The binder covers a surface of a Gammaproteobacteria glutaredoxin domain-containing protein that runs from a cluster of loops, across a short strand, to a helical patch of leucines bordered by charged residues. All structures and outcomes here are computed predictions, plausible but untested by experiment.

Target: MSDITIYSRTPCGYCSLAKRLLKDRGLAFHEVDLTTQSNIERELVTRTGQRTVPQIFIGDRFIGGYTELALLIRDGRLTSMLAG

Starting nanobody (VHH): QVQLVESGGGPVEAGGSLRLSCAASGRTSRIFSMAWFRQAPGKEREFLSVLLRNIGYISIADSVKGRFTMSRDPAKITVYLQMNGLKPEDTAVYYCAARVGYYSDGFYEDPDYYDWGQGTQVTVSS

Predicted starting complex, target first:
């Protein structure tokens, strides 16, 4: 089973939307709040090349931000990715 | 910023086929997704398909499922739209778009912004 991880900051509208979307579907996730954690931010940027939040992972796979998560949920694809 | 160049449009007879290409350049490592849209005269821009770059997932709009397929060149940041069974109502300007998450120094909320190509005209005659 792959886990969902959301890298977020406060405030961030799309971060809140991503978390709400997962909670509404009963999906557990781990949140990493970057607001005061500059070492984790630097590691994330090295890993993904992206400086935006949210950044969303399934296991080790970077899927993108809110828009990409919402698409996977709309299409029913997220469930099969978690089972793998 | 990324630059997107569409090609492969033009006139085609009804029932015919076209393959559109979109080549991306610039900061292409920053791309979350690439998408195809179209806009017919007097109508709103219509979503057709999207590729999620990091996981390779492709979604196709129901309106064109079975006739249009999207693909990518795994060696390049190039996406294609194969259009079969073309009808006069498919006449439109077809746009490539890329959702890009990083534009400058700092750390930002995702702007949910597309970079757009110039578009390529597809004209389907009966």
């Amino acid at each position: 089973m792959s886990d969902i991880t959301i890298y977020s900051r406060t405030p961030c509208g799309y971060c809140s939307l991503a978390k709400r979307l997962l909670k509404d579907r009963g999906l557990a996730f781990h949140e990493v709040d970057l607001t005061t954690q500059s070492n984790i931010e630097r590691e994330l940027v090295t890993r993904t090349g992206q400086r935006t939040v949210p950044q969303i992972f399934i296991g080790d796979r970077f899927i993108g931000g809110y828009t990409e998560l919402a698409l996977l949920i709309r299409d029913g694809r997220l469930t099969s990715m978690l089972a793998g | 910023q990324v630059q997107l160049v569409e090609s492969g449009g033009g006139p085609v007879e009804a029932g015919g086929s076209l393959r559109l290409s979109c080549a991306a350049s610039g900061r292409t490592s920053r791309i979350f997704s690439m998408a195809w849209f179209r806009q017919a005269p007097g109508k709103e821009r219509e979503f057709l398909s999207v590729l999620l770059r990091n996981i390779g997932y492709i979604s196709i709009a129901d309106s064109v499922k079975g006739r249009f397929t999207m693909s990518r060149d795994p060696a390049k940041i190039t996406v294609y739209l194969q259009m079969n069974g073309l009808k006069p109502e498919d006449t439109a300007v077809y746009y490539c778009a890329a959702r890009v998450g990083y534009y400058s120094d700092g750390f930002y909320e995702d702007p949910d912004y597309y970079d757009w190509g110039q578009g390529t005209q597809v004209t389907v005659s009966s």

Numbering is sequential along each chain, not by an antibody scheme. Initially, the binder's CDR1 loop lies near target Q50 and F62, CDR2 covers target L71 and L72, and CDR3 reaches target Y14 and V53.

## Candidate 1: G101S, Y103G, F107Y

In CDR3, G101 grazes target Q50 and T52, Y103 has no lasting contact, and F107 nestles among target residues including R9, L34, V45 and V53. Together, the substitutions likely make a tighter binder than the starting design.

The binder shifts: backbone hydrogen bonds with target V53 pass from its Y108 and D110 to Y107 and E109. This realignment may explain the gain, though no substitution can be credited alone. All three carry forward as the running best.

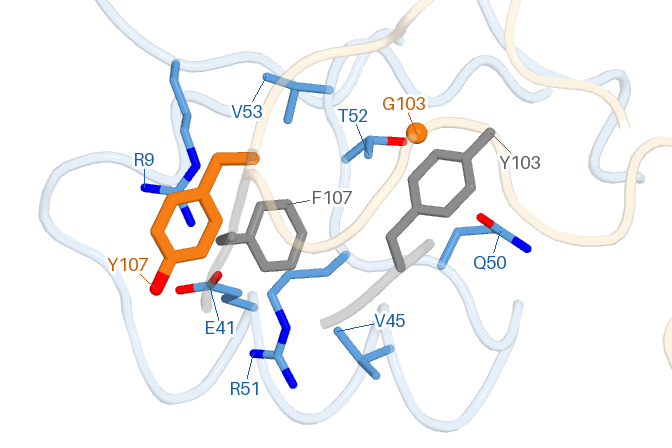
F107Y and Y103G, with old side chains gray and new ones orange, near target R9, R51 and V53 in blue. The close-ups each come from a single predicted structure, whose polar contacts are dashed; a bond that most other predictions lack is treated as absent in the text.

## Candidate 2: S101D

Binder S101 only brushes target Q50. The predicted call on S101D, against the running best: worse.

The aspartate contacts target Q50, R51 and T52 and hydrogen-bonds to the R51 backbone. Partly burying a charge may cost more than these contacts return.

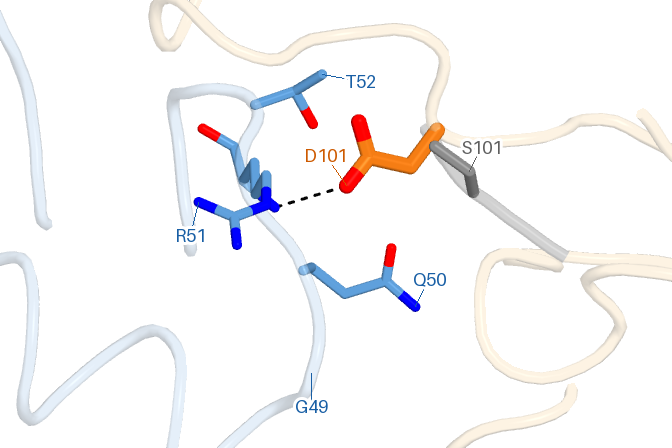
S101D beside target Q50, R51 and T52.

## Candidate 3: R99Y, G103F, E109H

In CDR3, R99 skims target T67 and E68, G103 skims target T52, and E109 hydrogen-bonds to target V53, Y66 and T67. This variant's modelled grip is far looser than before.

F103 reaches target T67 in a shifted pose, while Y99 and H109 make no lasting contact. Losing the glutamate's bonds is a plausible cause, but is not isolated here.

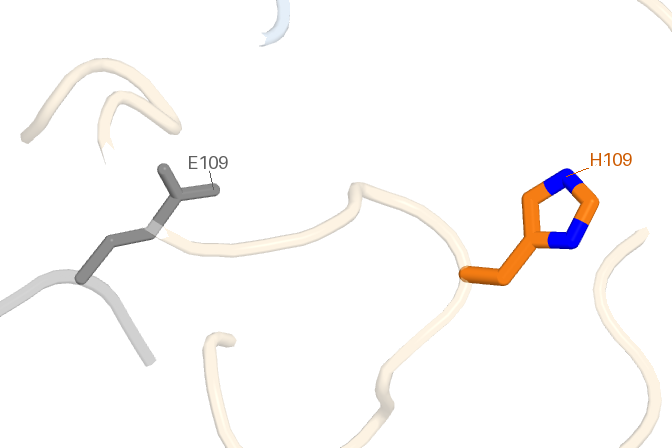
E109H, with the old binder laid onto the new pose and no target residue near enough to draw.

## Candidate 4: F32I, Y107E, E109R

CDR1's F32 rests on target Q50, Y107 lies against target R9 and R51, and E109 holds target Y66 and T67. The computed outcome, compared with the running best, is a loss.

The binder moves, leaving I32 and E107 with glancing contacts and R109 beside the like-charged target R74. CDR3 appears to have slipped from its seat.

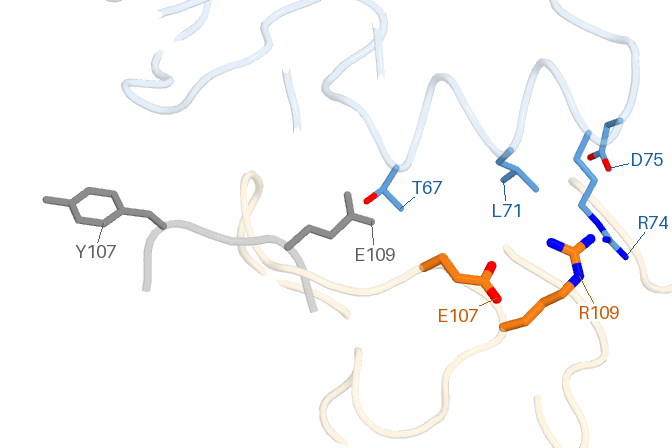
E109R and Y107E near target T67, L71, R74 and D75, with the old binder laid onto the new pose.

## Candidate 5: I55Y, Y102H, P111S

CDR2's I55 fits against target R61, I63, L72 and M81. In CDR3, Y102 spans target Q50, F62 and E68, and P111 touches target Y14. Calculations indicate that these substitutions strongly disfavor complex formation.

No reliable binding arrangement emerges, so contacts cannot show which change is responsible.

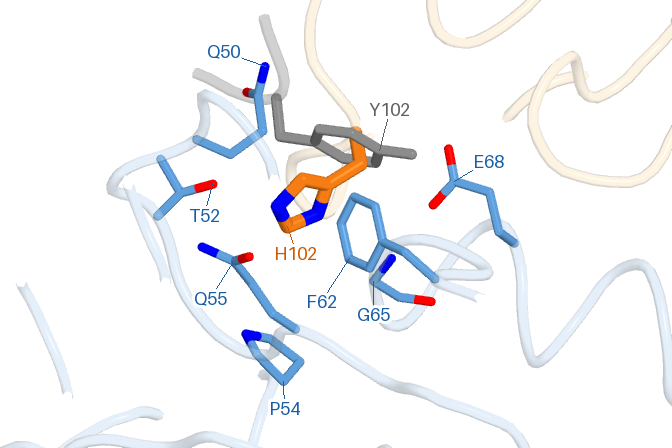
Y102H with target Q50, T52, F62 and E68.

## Candidate 6: E109N

Consider E109N, which replaces the glutamate bonded to the target's T67 side chain and Y66 and T67 backbone. Predicted affinity falls far below that of the running best.

Asparagine loses these bonds and the backbone pairing with target V53. Target Y66 and T67 begin a helix, where exposed backbone NH groups probably favor a carboxylate over a shorter, neutral amide.

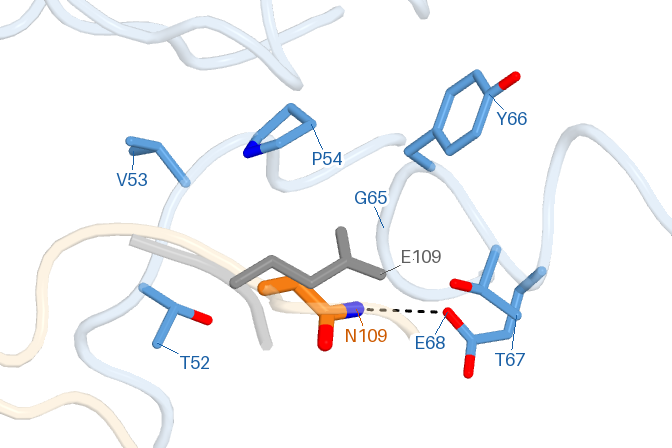
E109N with target V53, G65, Y66 and T67.

## Candidate 7: Y57Q

CDR2's Y57 lies across target L72, D75 and R77 and hydrogen-bonds to D75. Y57Q likely makes a much looser binder than the running best.

The nanobody adopts a different pose, with Q57 at target R61 and F62. The tyrosine's combination of ring and hydroxyl seems to hold CDR2 on the helical patch.

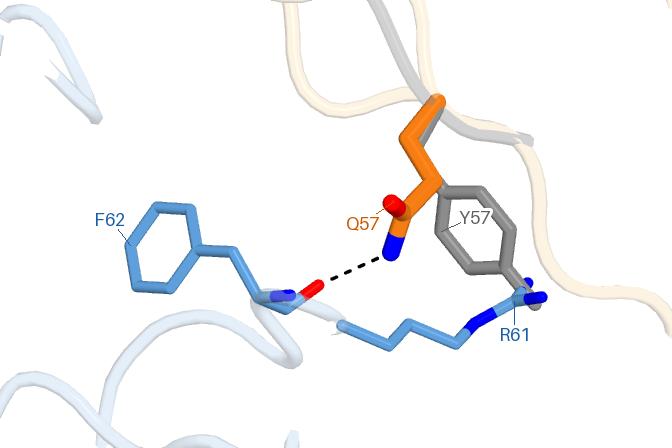
Y57Q near target R61 and F62, with the old binder laid onto the new pose.

## Candidate 8: Y108F

CDR3's Y108 sits against target R9, C12 and V53 and hydrogen-bonds to the target P11 backbone. The computed verdict on Y108F: worse.

Without the hydroxyl that bond disappears, and F108 instead pairs its backbone with target R51 and V53. The hydroxyl probably helps set the loop's alignment.

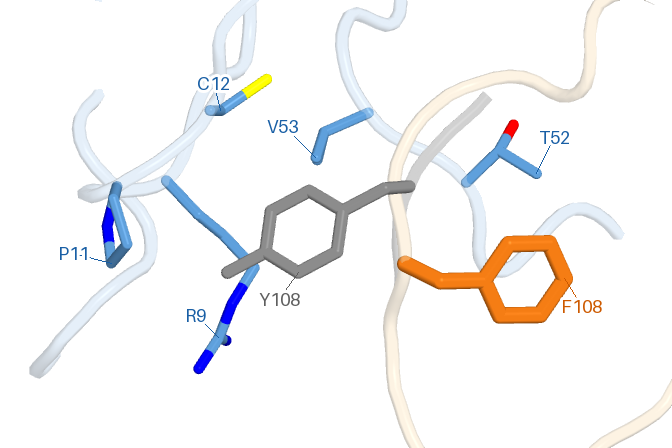
Y108F among target R9, P11, C12, T52 and V53.

## Candidate 9: I55Y, S101G, E109T

Binder I55 touches target I63, L72 and M81, S101 grazes target Q50, and E109 caps the target helix. The variant's predicted hold is much weaker than before.

The binder cannot be placed with confidence. Removing the glutamate may be enough to explain this, although I55Y also appears in candidate 5.

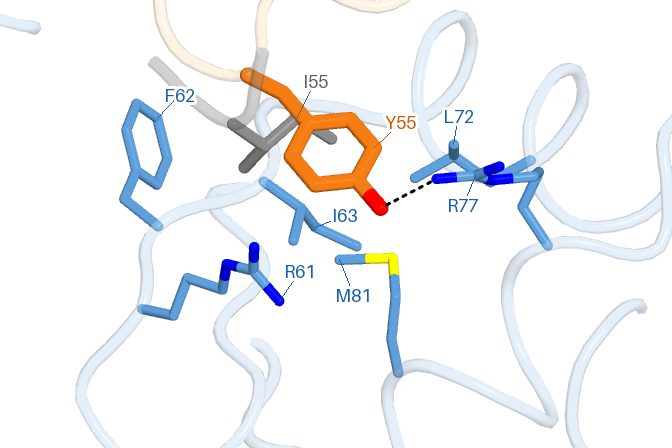
I55Y with target R61, I63, L72 and M81.

## Candidate 10: F32Y, Y102R, E109F

Binder F32 and Y102 both touch target Q50, and E109 bonds to target V53, Y66 and T67. Against the running best, the expected result is a large loss.

In the shifted complex, Y32 and R102 make only faint contact and F109 has no stable partner. Binder Y107 also loses target V53, again suggesting that CDR3 depends on the glutamate.

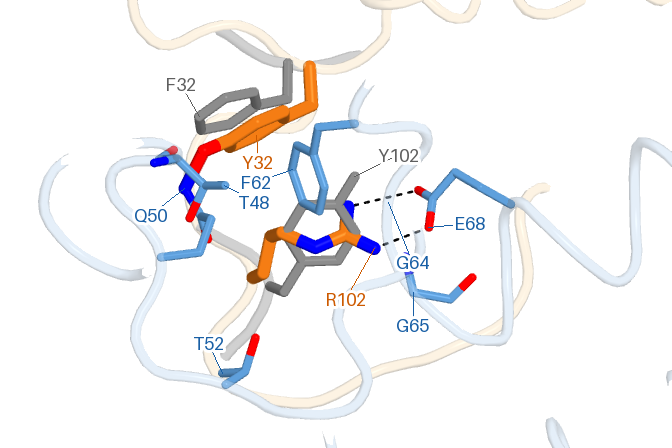
Y102R and F32Y near target Q50, T52, F62 and E68.

## Candidate 11: Y107M

Binder Y107 leans on target R9 and R51 and pairs its backbone with target V53. Modelling indicates that Y107M strongly disfavors the complex.

Methionine still reaches these residues and adds target E41, but the pose shifts and the backbone bond goes. A flat ring may position the loop beside the arginines better than a flexible chain.

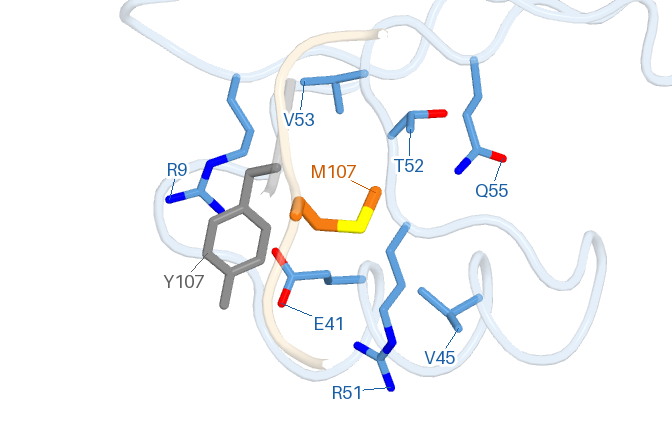
Y107M among target R9, E41, R51 and V53.

## Candidate 12: L52M

Take L52M, at a CDR2 leucine resting on target E68. Computed affinity is lower than for the running best.

Methionine also reaches target L71 and L72, while the binder shifts. The longer chain may gain local contact at the expense of the overall fit.

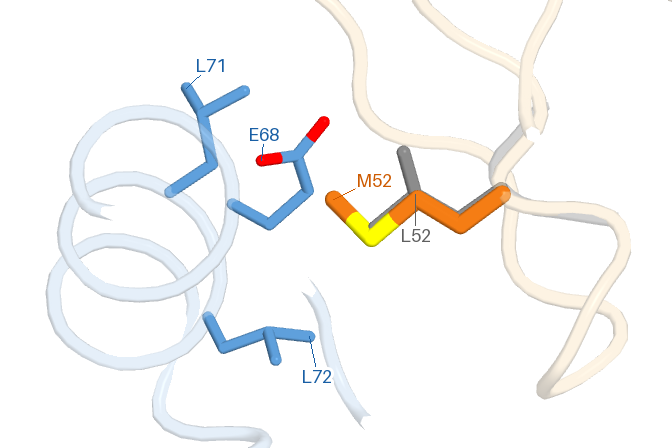
L52M beside target E68, L71 and L72.

## Candidate 13: I55W

Binder I55 occupies the hydrophobic patch of target I63, L72 and M81, its backbone bonded to target R61. I55W likely loosens binding greatly.

Tryptophan keeps target L72 and M81 but loses I63 and the backbone bond. It is probably too bulky to settle as isoleucine does, consistent with both I55Y combinations.

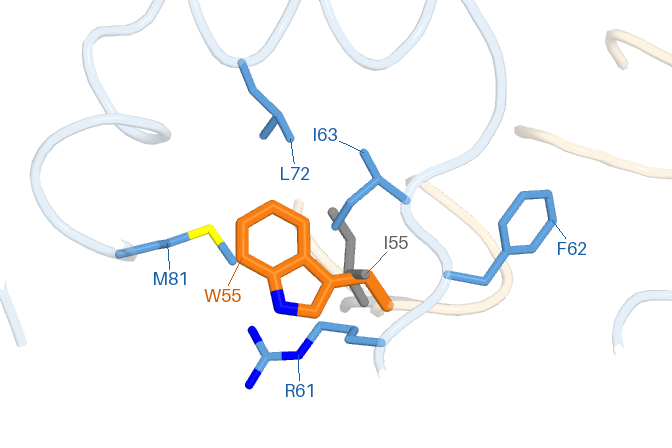
I55W against target R61, I63, L72 and M81.

## Candidate 14: S59D

CDR2's S59 touches target L71 and hydrogen-bonds to target R74 and D75. The prediction for S59D: far worse.

Aspartate makes no lasting contact, and in the shifted pose binder Y57 also loses its bond to target D75. Repulsion between the two aspartates is a likely cause.

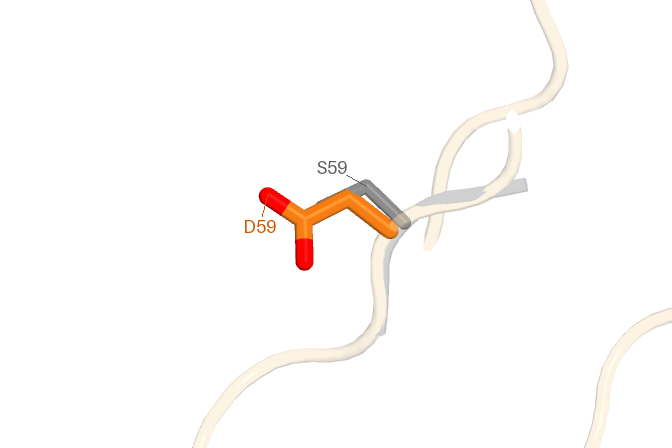
S59D, with the old binder laid onto the new pose and no target residue near enough to draw.

## Candidate 15: N54S, Y102N, Y108R

CDR2's N54 brushes target R61 and F62, Y102 covers target Q50 and F62, and Y108 bonds to target P11. The modelled grip of this variant is far looser than the running best's.

S54 gains a bond to the target F62 backbone, but R108 takes over the pairing with target V53 from binder Y107 and E109. A misaligned CDR3 may outweigh the added bond.

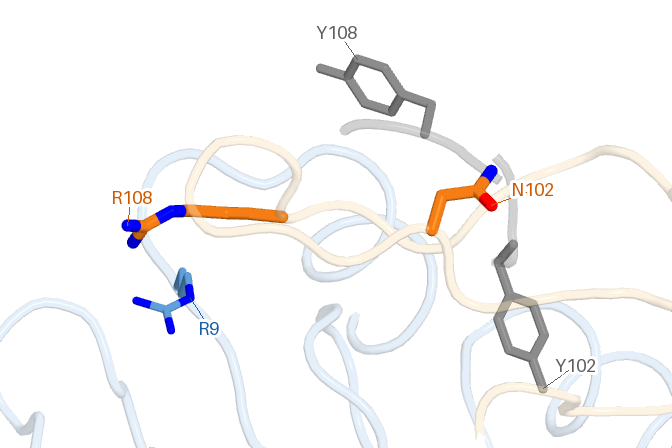
Y102N and Y108R with target R9, the old binder laid onto the new pose.

## Candidate 16: F32G, L52Y, Y102G

Binder F32 contacts target Q50, L52 contacts target E68, and Y102 touches both. The predicted outcome is a wash, and the running best stays.

The binder resettles with Y52 on target T67, E68 and L71, and the G102 backbone bonded to the start of that helix. These gains may offset contacts lost by binder I55 and Y57.

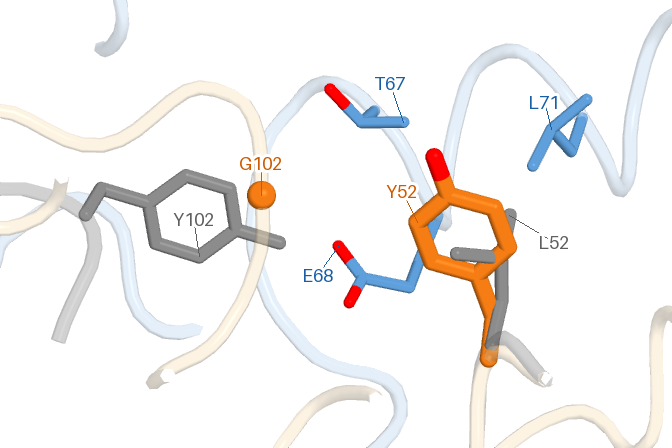
Y102G and L52Y near target T67, E68 and L71, with the old binder laid onto the new pose.

## Candidate 17: L52A

Binder L52 lies against target E68. By calculation, L52A disfavors complex formation.

Alanine hardly reaches that residue. Since methionine also loses, leucine's size and shape seem to suit this pose.

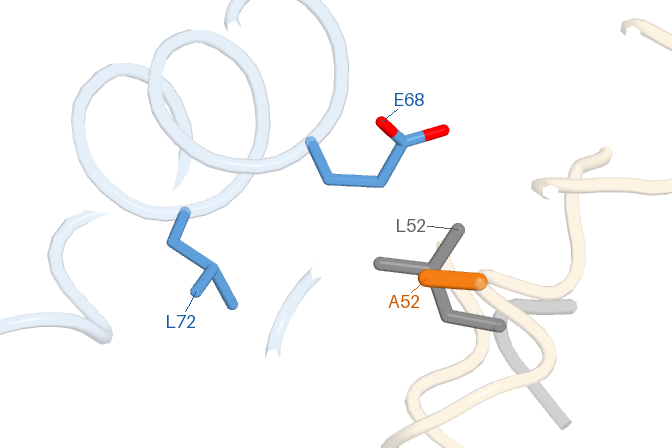
L52A beside target E68 and L72.

## Candidate 18: L52N, N54T, R99H

Binder L52 meets target E68, N54 skims target R61 and F62, and R99 skims target T67 and E68. With all three replaced, expected affinity is sharply lowered.

The prediction yields no dependable complex, leaving the cause unresolved.

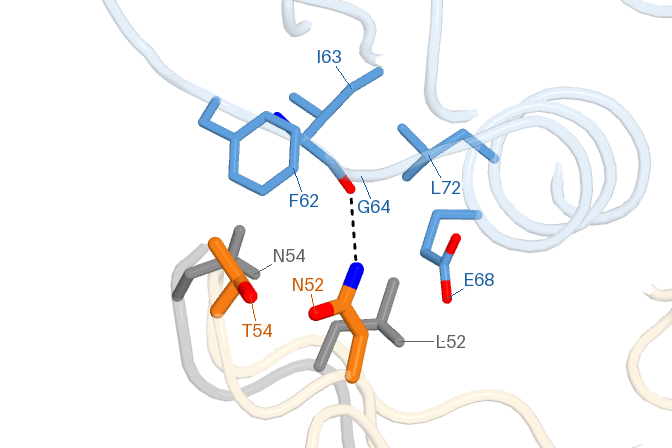
L52N and N54T with target F62, I63, G64, E68 and L72.

## Candidate 19: Y102R

Binder Y102 touches target Q50, T52, F62, G64 and E68, with a backbone bond to Q50. Y102R likely makes a tighter binder than the running best, and it is kept.

Arginine itself has no stable target contact. Binder S29 gains a backbone bond to target Q50, L52 reaches target L71 and L72, and F32 covers much of the tyrosine's former site. Removing the ring may let CDR1 settle, though the contacts do not establish this. The gain also suggests that candidate 10's loss involves its other substitutions.

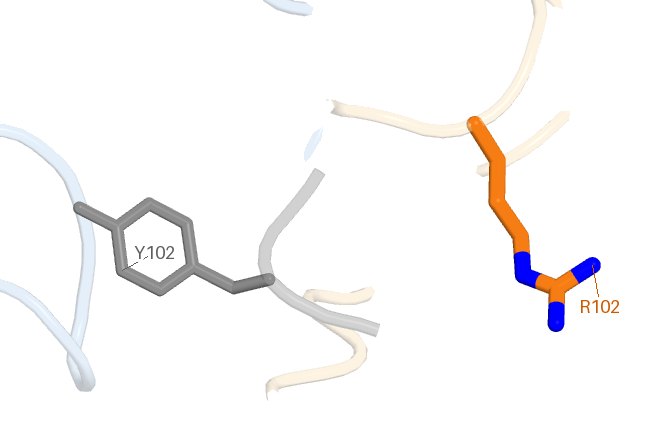
Y102R, with the old binder laid onto the new pose and no target residue near enough to draw.

## The resulting design

Candidate 19 is the overall best, carrying G101S, Y102R, Y103G and F107Y. It is predicted to bind far better than the start, with a confidently modelled interface.

Final sequence: QVQLVESGGGPVEAGGSLRLSCAASGRTSRIFSMAWFRQAPGKEREFLSVLLRNIGYISIADSVKGRFTMSRDPAKITVYLQMNGLKPEDTAVYYCAARVSRGSDGYYEDPDYYDWGQGTQVTVSS

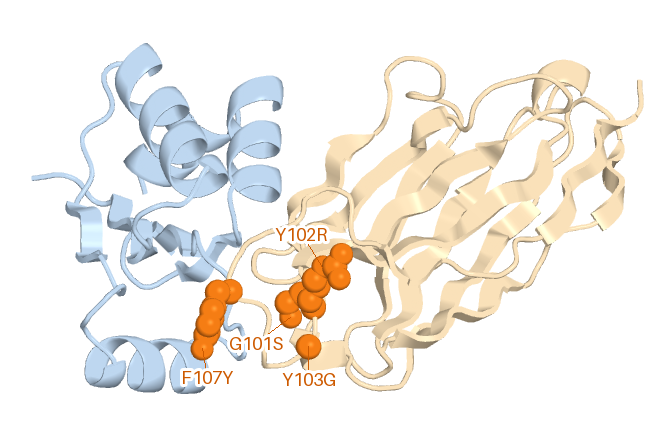
The final complex, with the target pale blue, the binder pale orange and side chains that differ from the start as orange spheres.

## What this target wants

The predictions favor a CDR3 whose backbone pairs with target V53 through positions 107 and 109. They favor tyrosine at 107 beside target R9, tyrosine at 108 for its bond to target P11, and glutamate at 109 to cap the helix at target Y66 and T67, despite the nearby target E68.

On the helical patch, the preferred binder residues are medium-sized hydrophobics at 52 and 55, tyrosine at 57, and a small, neutral serine at 59, the last two bonding to target D75. Binder F32 covers target F62 and G64, while position 102 needs no direct contact.

The predictions argue against aspartate at binder 59 or 101, bulky rings at 55, and replacing E109. Added contact alone is a poor guide, since S101D and L52M each touch more of the target yet are predicted to bind less well.